# Designing a nanobody against KstR2

The target is the HTH-type transcriptional repressor KstR2 C-terminal domain-containing protein from Thermobifida.

Target sequence: MPDRIGDNVEEHLHEVAVDVVVRTLVEPEEVAEHDRRRYRALFHALIEHGQRTGVFASRVSGDLVADFYLGSVRSLGVWCRPEAEDAPASIGQHYARRLLEGLRADAVGAR

Starting nanobody, numbered sequentially along the chain: QVQLQESGGGLVQSGGSLRLSCAASRNIDDILAIGWYRQAPGNQRELVASIFISGRTRYVDSVKGRFTISRDIAENTVYLQMNSLNPEDTAVYYCKGLIYEDGDFYYYWGKGTQVTVSS

Predicted starting complex, target first:
Amino acid sequence: MPDRIGDNVEEHLHEVAVDVVVRTLVEPEEVAEHDRRRYRALFHALIEHGQRTGVFASRVSGDLVADFYLGSVRSLGVWCRPEAEDAPASIGQHYARRLLEGLRADAVGAR
Amino acid sequence: QVQLQESGGGLVQSGGSLRLSCAASRNIDDILAIGWYRQAPGNQRELVASIFISGRTRYVDSVKGRFTISRDIAENTVYLQMNSLNPEDTAVYYCKGLIYEDGDFYYYWGKGTQVTVSS
Repeated sequence: MPDRIGDNVEEHLHEVAVDVVVRTLVEPEEVAEHDRRRYRALFHALIEHGQRTGVFASRVSGDLVADFYLGSVRSLGVWCRPEAEDAPASIGQHYARRLLEGLRADAVGAR
Repeated sequence: QVQLQESGGGLVQSGGSLRLSCAASRNIDDILAIGWYRQAPGNQRELVASIFISGRTRYVDSVKGRFTISRDIAENTVYLQMNSLNPEDTAVYYCKGLIYEDGDFYYYWGKGTQVTVSS
């Protein structure tokens, strides 16, 4: 089947963005750092795909966006000590929302 | 390239259970999402359940509470546990994966496995 252009890229970036936060908050740091490195390639690819297809704004480098997000997630792993069992997923959803809001196409999507 | 192979289909009485397997030819930790779809004769293929790379799951309303999608990363396999089956669940069941490979995203389908629920 042909690859689906762009219309699912936002959903998949959201899921990867949530997952890297959850792993960072619940796994031992060595495992979490390995996962963040693996996820960097997926972040780069998903963001560039969305930029290429017009789903995401192209005014900023996809590498910078990915590195900013993953750097903030790494810092979260140092400082955040979630107590509620569902807190890692909730935190991940908040982080992923900020990422996607920053990537929305300009003009109409500047919100 | 990825190959997805379904198994576990068969004939079962109404109220019974089956577990379907979708075995992948490569590490499912690199598969962004795997979904189970079904197609009854004369109908279009429809989504049943999905599991995302995060482990999050989604179900269509008609199977919620009866079907459970899960995965075993070590065995590169995704499962669909189907309980409380009824004849309306009769269909060919397919798995579909979204995979990042060679710098791009590809969808792969399995060949399907038949599930028949007798009244």

Every structure and binding outcome here comes from calculation, not experiment.

## The helical surface around target L42 and V16

Round 1. What happens when the binder changes L to Y at position 32 in CDR1 and L to A at position 98 in CDR3?

Result: Predicted affinity falls sharply, and the starting design stays. Both leucines lie against target H12, and L32 also reaches target L42 and L46. The variant cannot be placed reliably, so crowding by tyrosine or a gap left by alanine is only a guess.

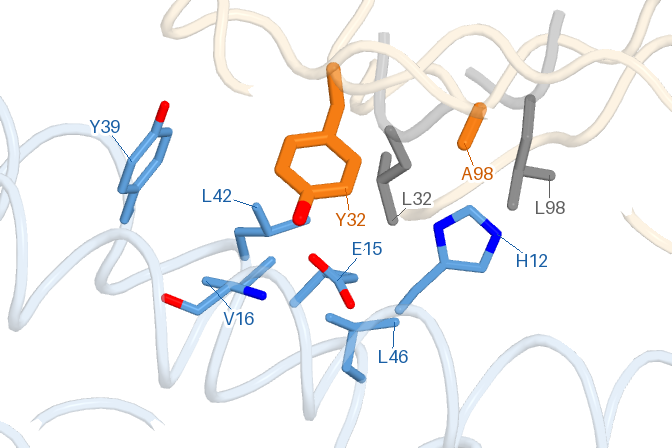
Binder L32Y and L98A near target H12, L42 and L46, with old side chains gray, new ones orange and target residues blue. These views use one predicted model apiece and draw its polar contacts as dashes; the text goes by what most predictions agree on, which may be fewer bonds.

Round 2. How does the binder fare with I to M at position 34 in CDR1 and Y to F at position 100 in CDR3?

Result: Predicted affinity rises, and both substitutions carry forward. Position 34 has no consistent target contact before or after. F100 keeps the tyrosine's contacts with target L42 and A45 and adds A41. Losing the hydroxyl plausibly suits this nonpolar patch, though M34 could contribute indirectly.

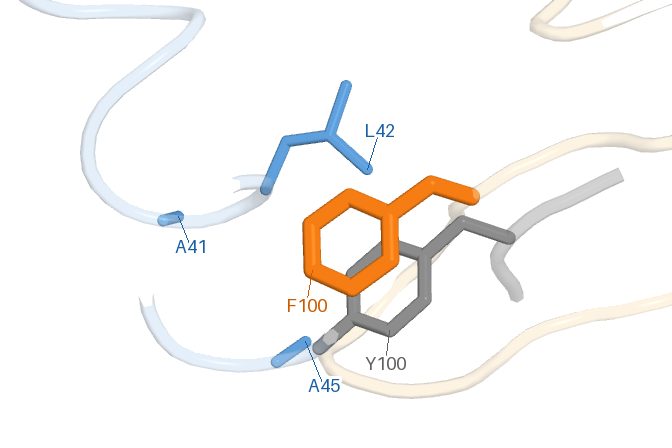
Binder Y100F beside target A41, L42 and A45.

Round 3. What about I to F at binder position 53 in CDR2, with F to I at position 100?

Result: The pair is disfavored by the calculation, so round 2 remains the best design so far. In a shifted pose, F53 keeps target V16 but trades E15 for D19, Y39 and L42. I100 moves from target A41 and L42 toward L46 and H49, retaining A45. The larger ring at 53 reaches new surface, apparently without improving the overall fit.

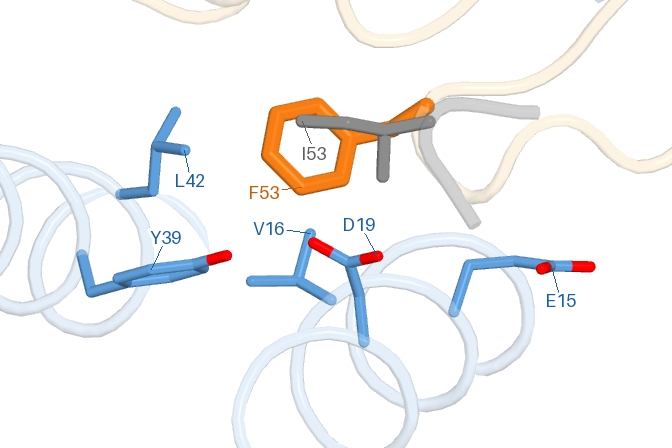
Binder I53F among target E15, V16, D19, Y39 and L42.

## Target E15 and its surroundings

Round 4. What follows from S to Y at position 54 and R to T at position 56, both in the binder's CDR2?

Result: Predicted affinity is much lower, and neither is kept. S54 hydrogen-bonds to target E15, and R56 forms a salt bridge with it. As the binder shifts, Y54 instead meets target R23, D35 and Y39, while T56 hydrogen-bonds to target D19. Taking these partners from the acidic E15 is a likely cost.

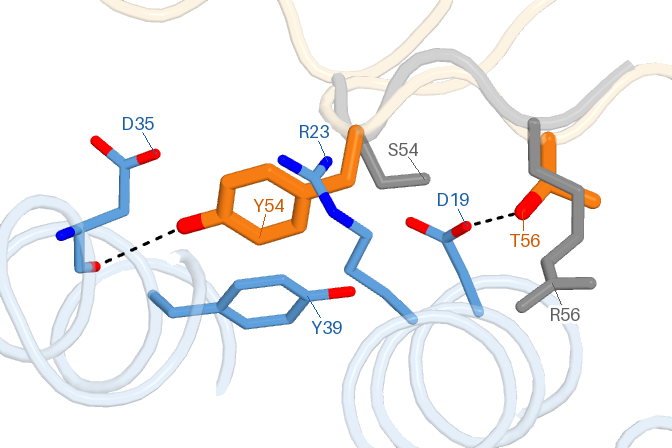
Binder S54Y and R56T near target D19, R23, D35 and Y39, with the old binder laid onto the new pose.

Round 5. What is the effect of G to R at binder position 35 in CDR1, with F to N at position 100?

Result: The pair is predicted to weaken binding greatly and is dropped. Unlike glycine, R35 engages the target, forming a salt bridge to E15. However, polar N100 retains only target L42, and the altered pose takes binder F52 off target E11 and H12. Lost ring contacts may outweigh the new charge pair.

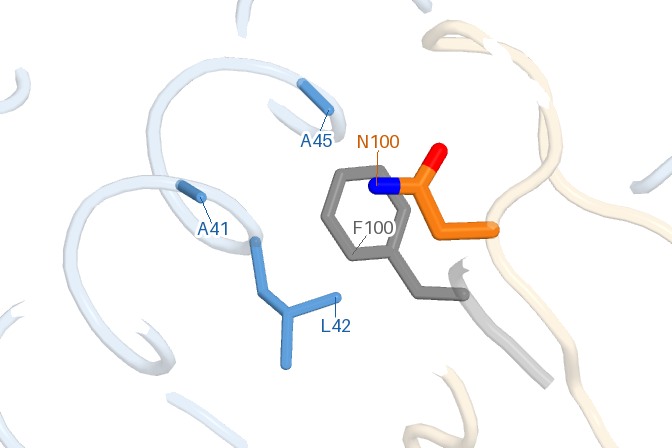
Binder F100N beside target A41, L42 and A45.

Round 6. How about F to N at binder position 52 in CDR2, with F to L at position 100?

Result: The calculation strongly disfavors this, so both phenylalanines stay. F52 spans target E11, H12 and E15, whereas N52 only hydrogen-bonds to E15. L100 loses target A41, and binder S54 leaves target E15 as the pose moves. Smaller side chains probably cannot cover what the rings cover.

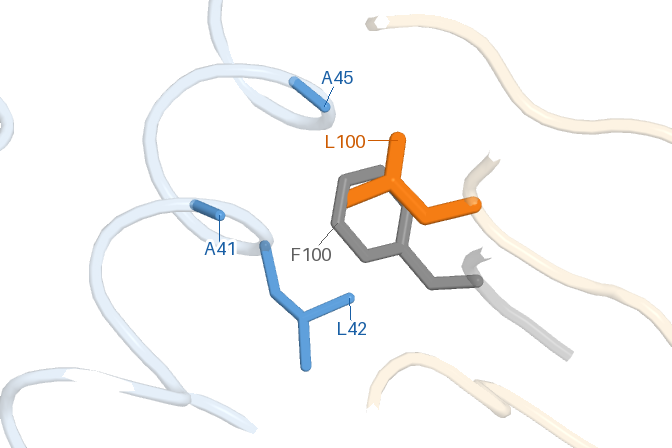
Binder F100L with target A41, L42 and A45.

## CDR1 and the aromatic contacts

Round 7. What if the binder's CDR1 takes D to N at position 30 and L to M at position 32?

Result: Predicted affinity is lower, and the pair is set aside. Neutral N30 replaces a salt bridge to target R38 with a hydrogen bond. M32 keeps the leucine's contact with target L42 and adds L46. The lost charge attraction may be responsible, but the substitutions are not tested separately.

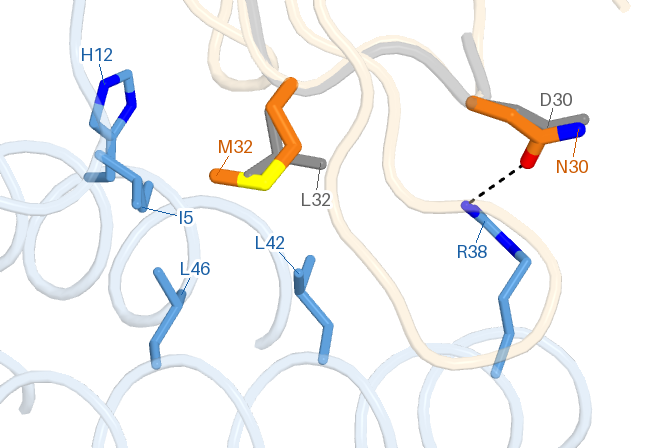
Binder L32M and D30N near target R38, L42 and L46.

Round 8. What comes of A to V at binder position 33 in CDR1, with F to Y at position 52?

Result: Predicted affinity falls, and neither carries forward. Alanine and valine alike only graze target H12. Y52 gains a hydrogen bond to target E11 and stays against E15, but no longer rests on H12. The new bond apparently does not offset the pair's costs.

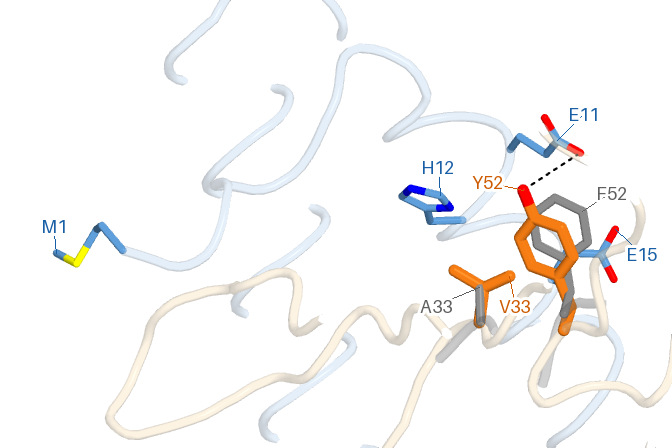
Binder F52Y and A33V near target E11, H12 and E15.

Round 9. How does the binder respond to F to V at position 105 and Y to H at position 107, both in CDR3?

Result: Predicted affinity drops steeply, leaving the best design so far unchanged. F105 nestles among target I5, L42, A45 and L46. Y107 lies against target R4 and hydrogen-bonds to the backbone of I5. Smaller side chains might underfill these sites, but there is no dependable pose to confirm it.

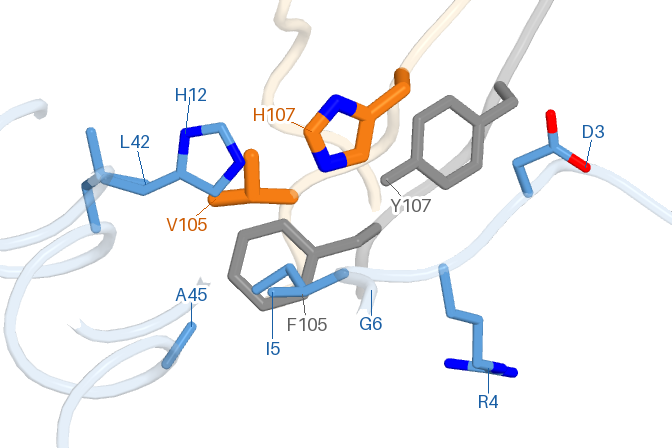
Binder Y107H and F105V near target R4, I5, L42 and A45.

## Around target H12 and R23

Round 10. What happens with D to S at position 29 and A to H at position 33 in the binder's CDR1?

Result: The pair is predicted to strengthen binding, giving a new best design so far. D29 has no lasting contact in the round 2 design, whereas S29 makes a backbone hydrogen bond with target R23. H33 settles against target H12, which alanine only brushes. Elsewhere, binder R58 gains packing against target E11, and binder Y107 hydrogen-bonds to the backbone of target D3. Either substitution, or both, could explain the gain.

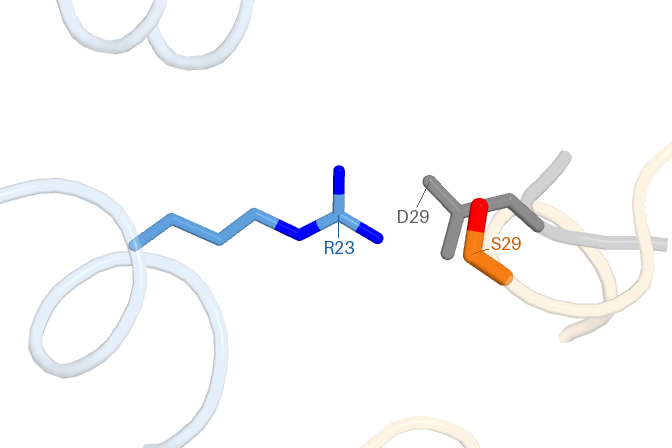
Binder D29S beside target R23.

Round 11. What about H to S at binder position 33, with L to K at position 98?

Result: Predicted affinity is far lower, so round 10 stands. Serine hardly reaches target H12. K98 keeps the leucine's contact there and adds a hydrogen bond, but the binder moves and its S29 loses target R23. Removing a ring and introducing a charge probably disturb the fit around H12.

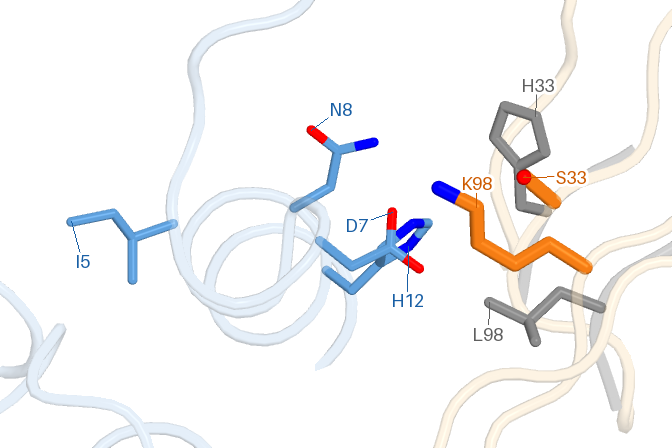
Binder L98K and H33S near target I5, D7, N8 and H12.

Round 12. What do I to L at binder position 53 and L to E at position 98 bring?

Result: They are strongly disfavored by the calculation and are discarded. I53 lies along target E15, V16 and D19, while L53 meets only target Y39. E98 exchanges nonpolar contact with target H12 for a hydrogen bond. Branching may matter at 53, and rounds 11 and 12 together suggest that neither charge suits 98.

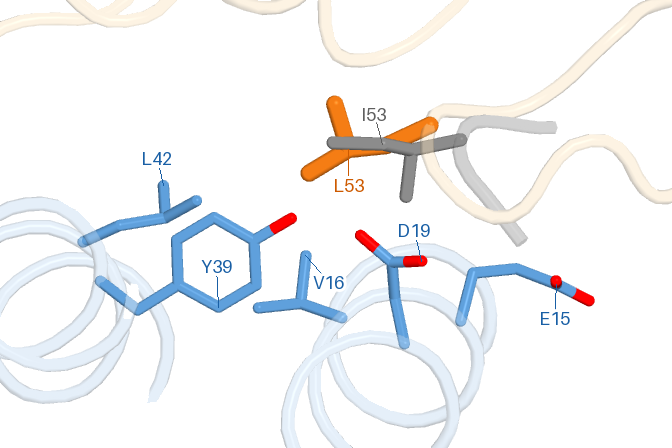
Binder I53L among target E15, V16, D19 and Y39.

## Where CDR2 and CDR3 meet the helices

Round 13. How does F to Y at both binder positions 52 and 100 fare?

Result: Predicted affinity falls a long way, and neither tyrosine is kept. Y52 retains the phenylalanine's contacts and hydrogen-bonds to target E11, while Y100 loses target A41. The pose shifts, separating binder S29 from target R23 and binder I53 from target D19. Accommodating the hydroxyls may displace the wider interface.

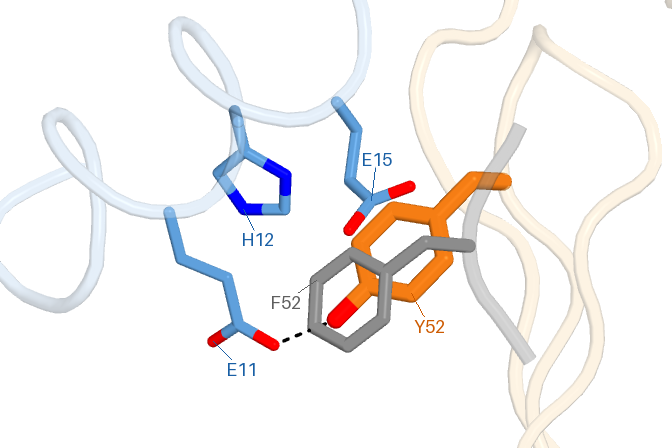
Binder F52Y beside target E11, H12 and E15.

Round 14. What follows from R to N at binder position 56 and F to W at position 105?

Result: Binding is predicted to weaken markedly, and the best design so far stays. Neutral asparagine cannot reproduce the arginine's salt bridge to target E15, and tryptophan may be too bulky for the site between target I5 and L46. Both ideas are tentative, because the variant's placement is uncertain.

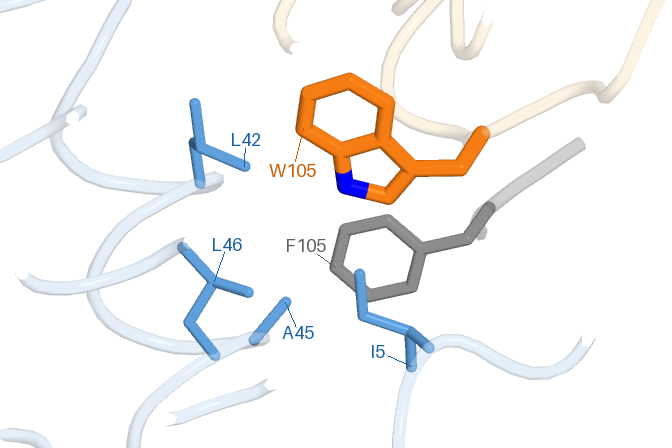
Binder F105W near target I5, L42, A45 and L46, with the variant laid onto the earlier design's pose.

Round 15. What if the binder's CDR3 takes F to Y at position 100 and G to S at position 103?

Result: The calculation disfavors the pair, which is not kept. Neither residue at 103 steadily touches the target. Y100 again misses target A41, and binder S29 loses its bond to target R23. This agrees with round 2 in suggesting a preference for phenylalanine, although replacing glycine could also alter the loop.

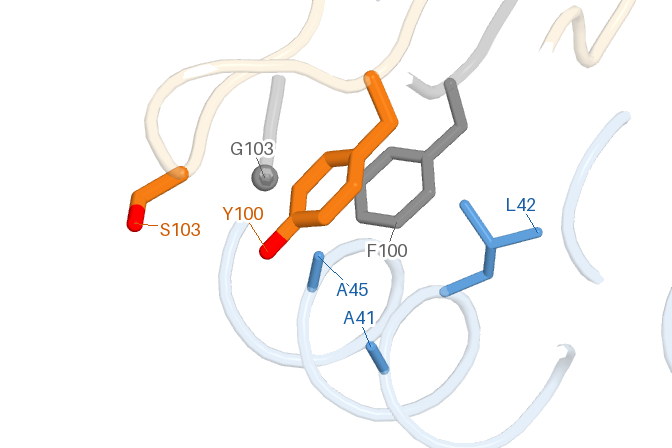
Binder F100Y and G103S with target A41, L42 and A45.

Round 16. What is the effect of H to V at binder position 33 and I to R at position 53?

Result: Predicted affinity is much lower, and both are dropped. The substitutions remove the ring resting on target H12 and put a long, charged side chain where isoleucine meets target V16. No trustworthy pose emerges, so the new contacts are unknown.

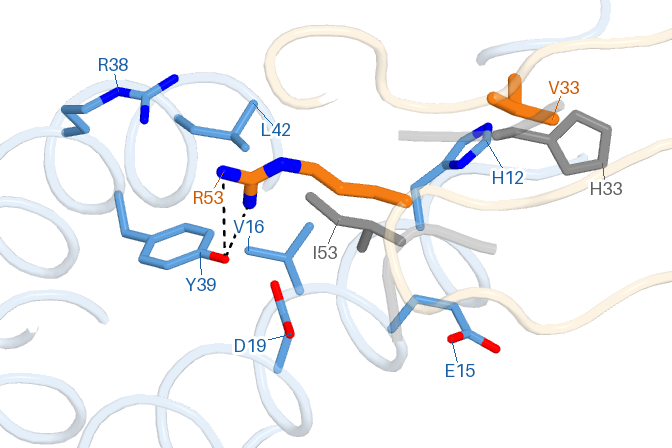
Binder I53R and H33V near target H12, E15, V16 and D19.

## The whole interface

The overall best is the round 10 design, carrying D29S, A33H, I34M and Y100F. Its predicted affinity is far higher than that of the start, and its interface is modelled with moderate confidence.

Final nanobody: QVQLQESGGGLVQSGGSLRLSCAASRNISDILHMGWYRQAPGNQRELVASIFISGRTRYVDSVKGRFTISRDIAENTVYLQMNSLNPEDTAVYYCKGLIFEDGDFYYYWGKGTQVTVSS

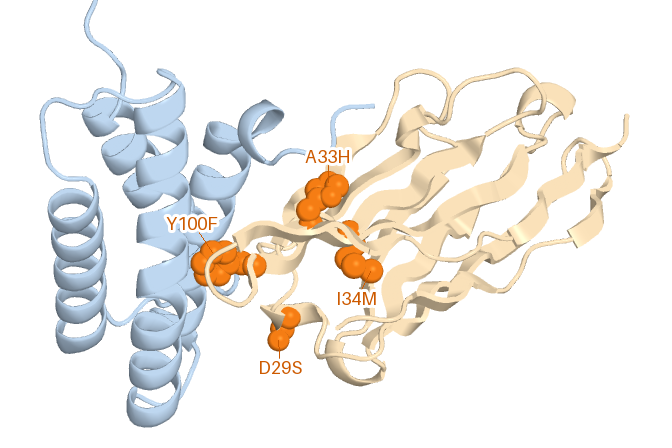
The final complex, with the target pale blue, the binder pale orange and side chains that differ from the start as orange spheres.

Because substitutions come in pairs, preferences at single positions are inferences. The predictions favor phenylalanines at binder positions 100 and 105, with leucine at 32, over the nonpolar surface around target L42. Around target H12, they favor binder H33, F52 and an uncharged L98, with binder I53 against neighboring target V16.

Among polar contacts, they favor binder S54 and R56 at target E15, an acidic binder D30 at target R38, and a small binder S29 near target R23. The best design also has binder R58 paired with target E11, and binder K96 and Y107 at target D3.

The predictions argue against shrinking the aromatic side chains, adding hydroxyls at binder positions 52 and 100, placing charges at 53 or 98, and giving up the salt bridges at 30 and 56. Here, a new hydrogen bond rarely appears to repay a disturbed fit.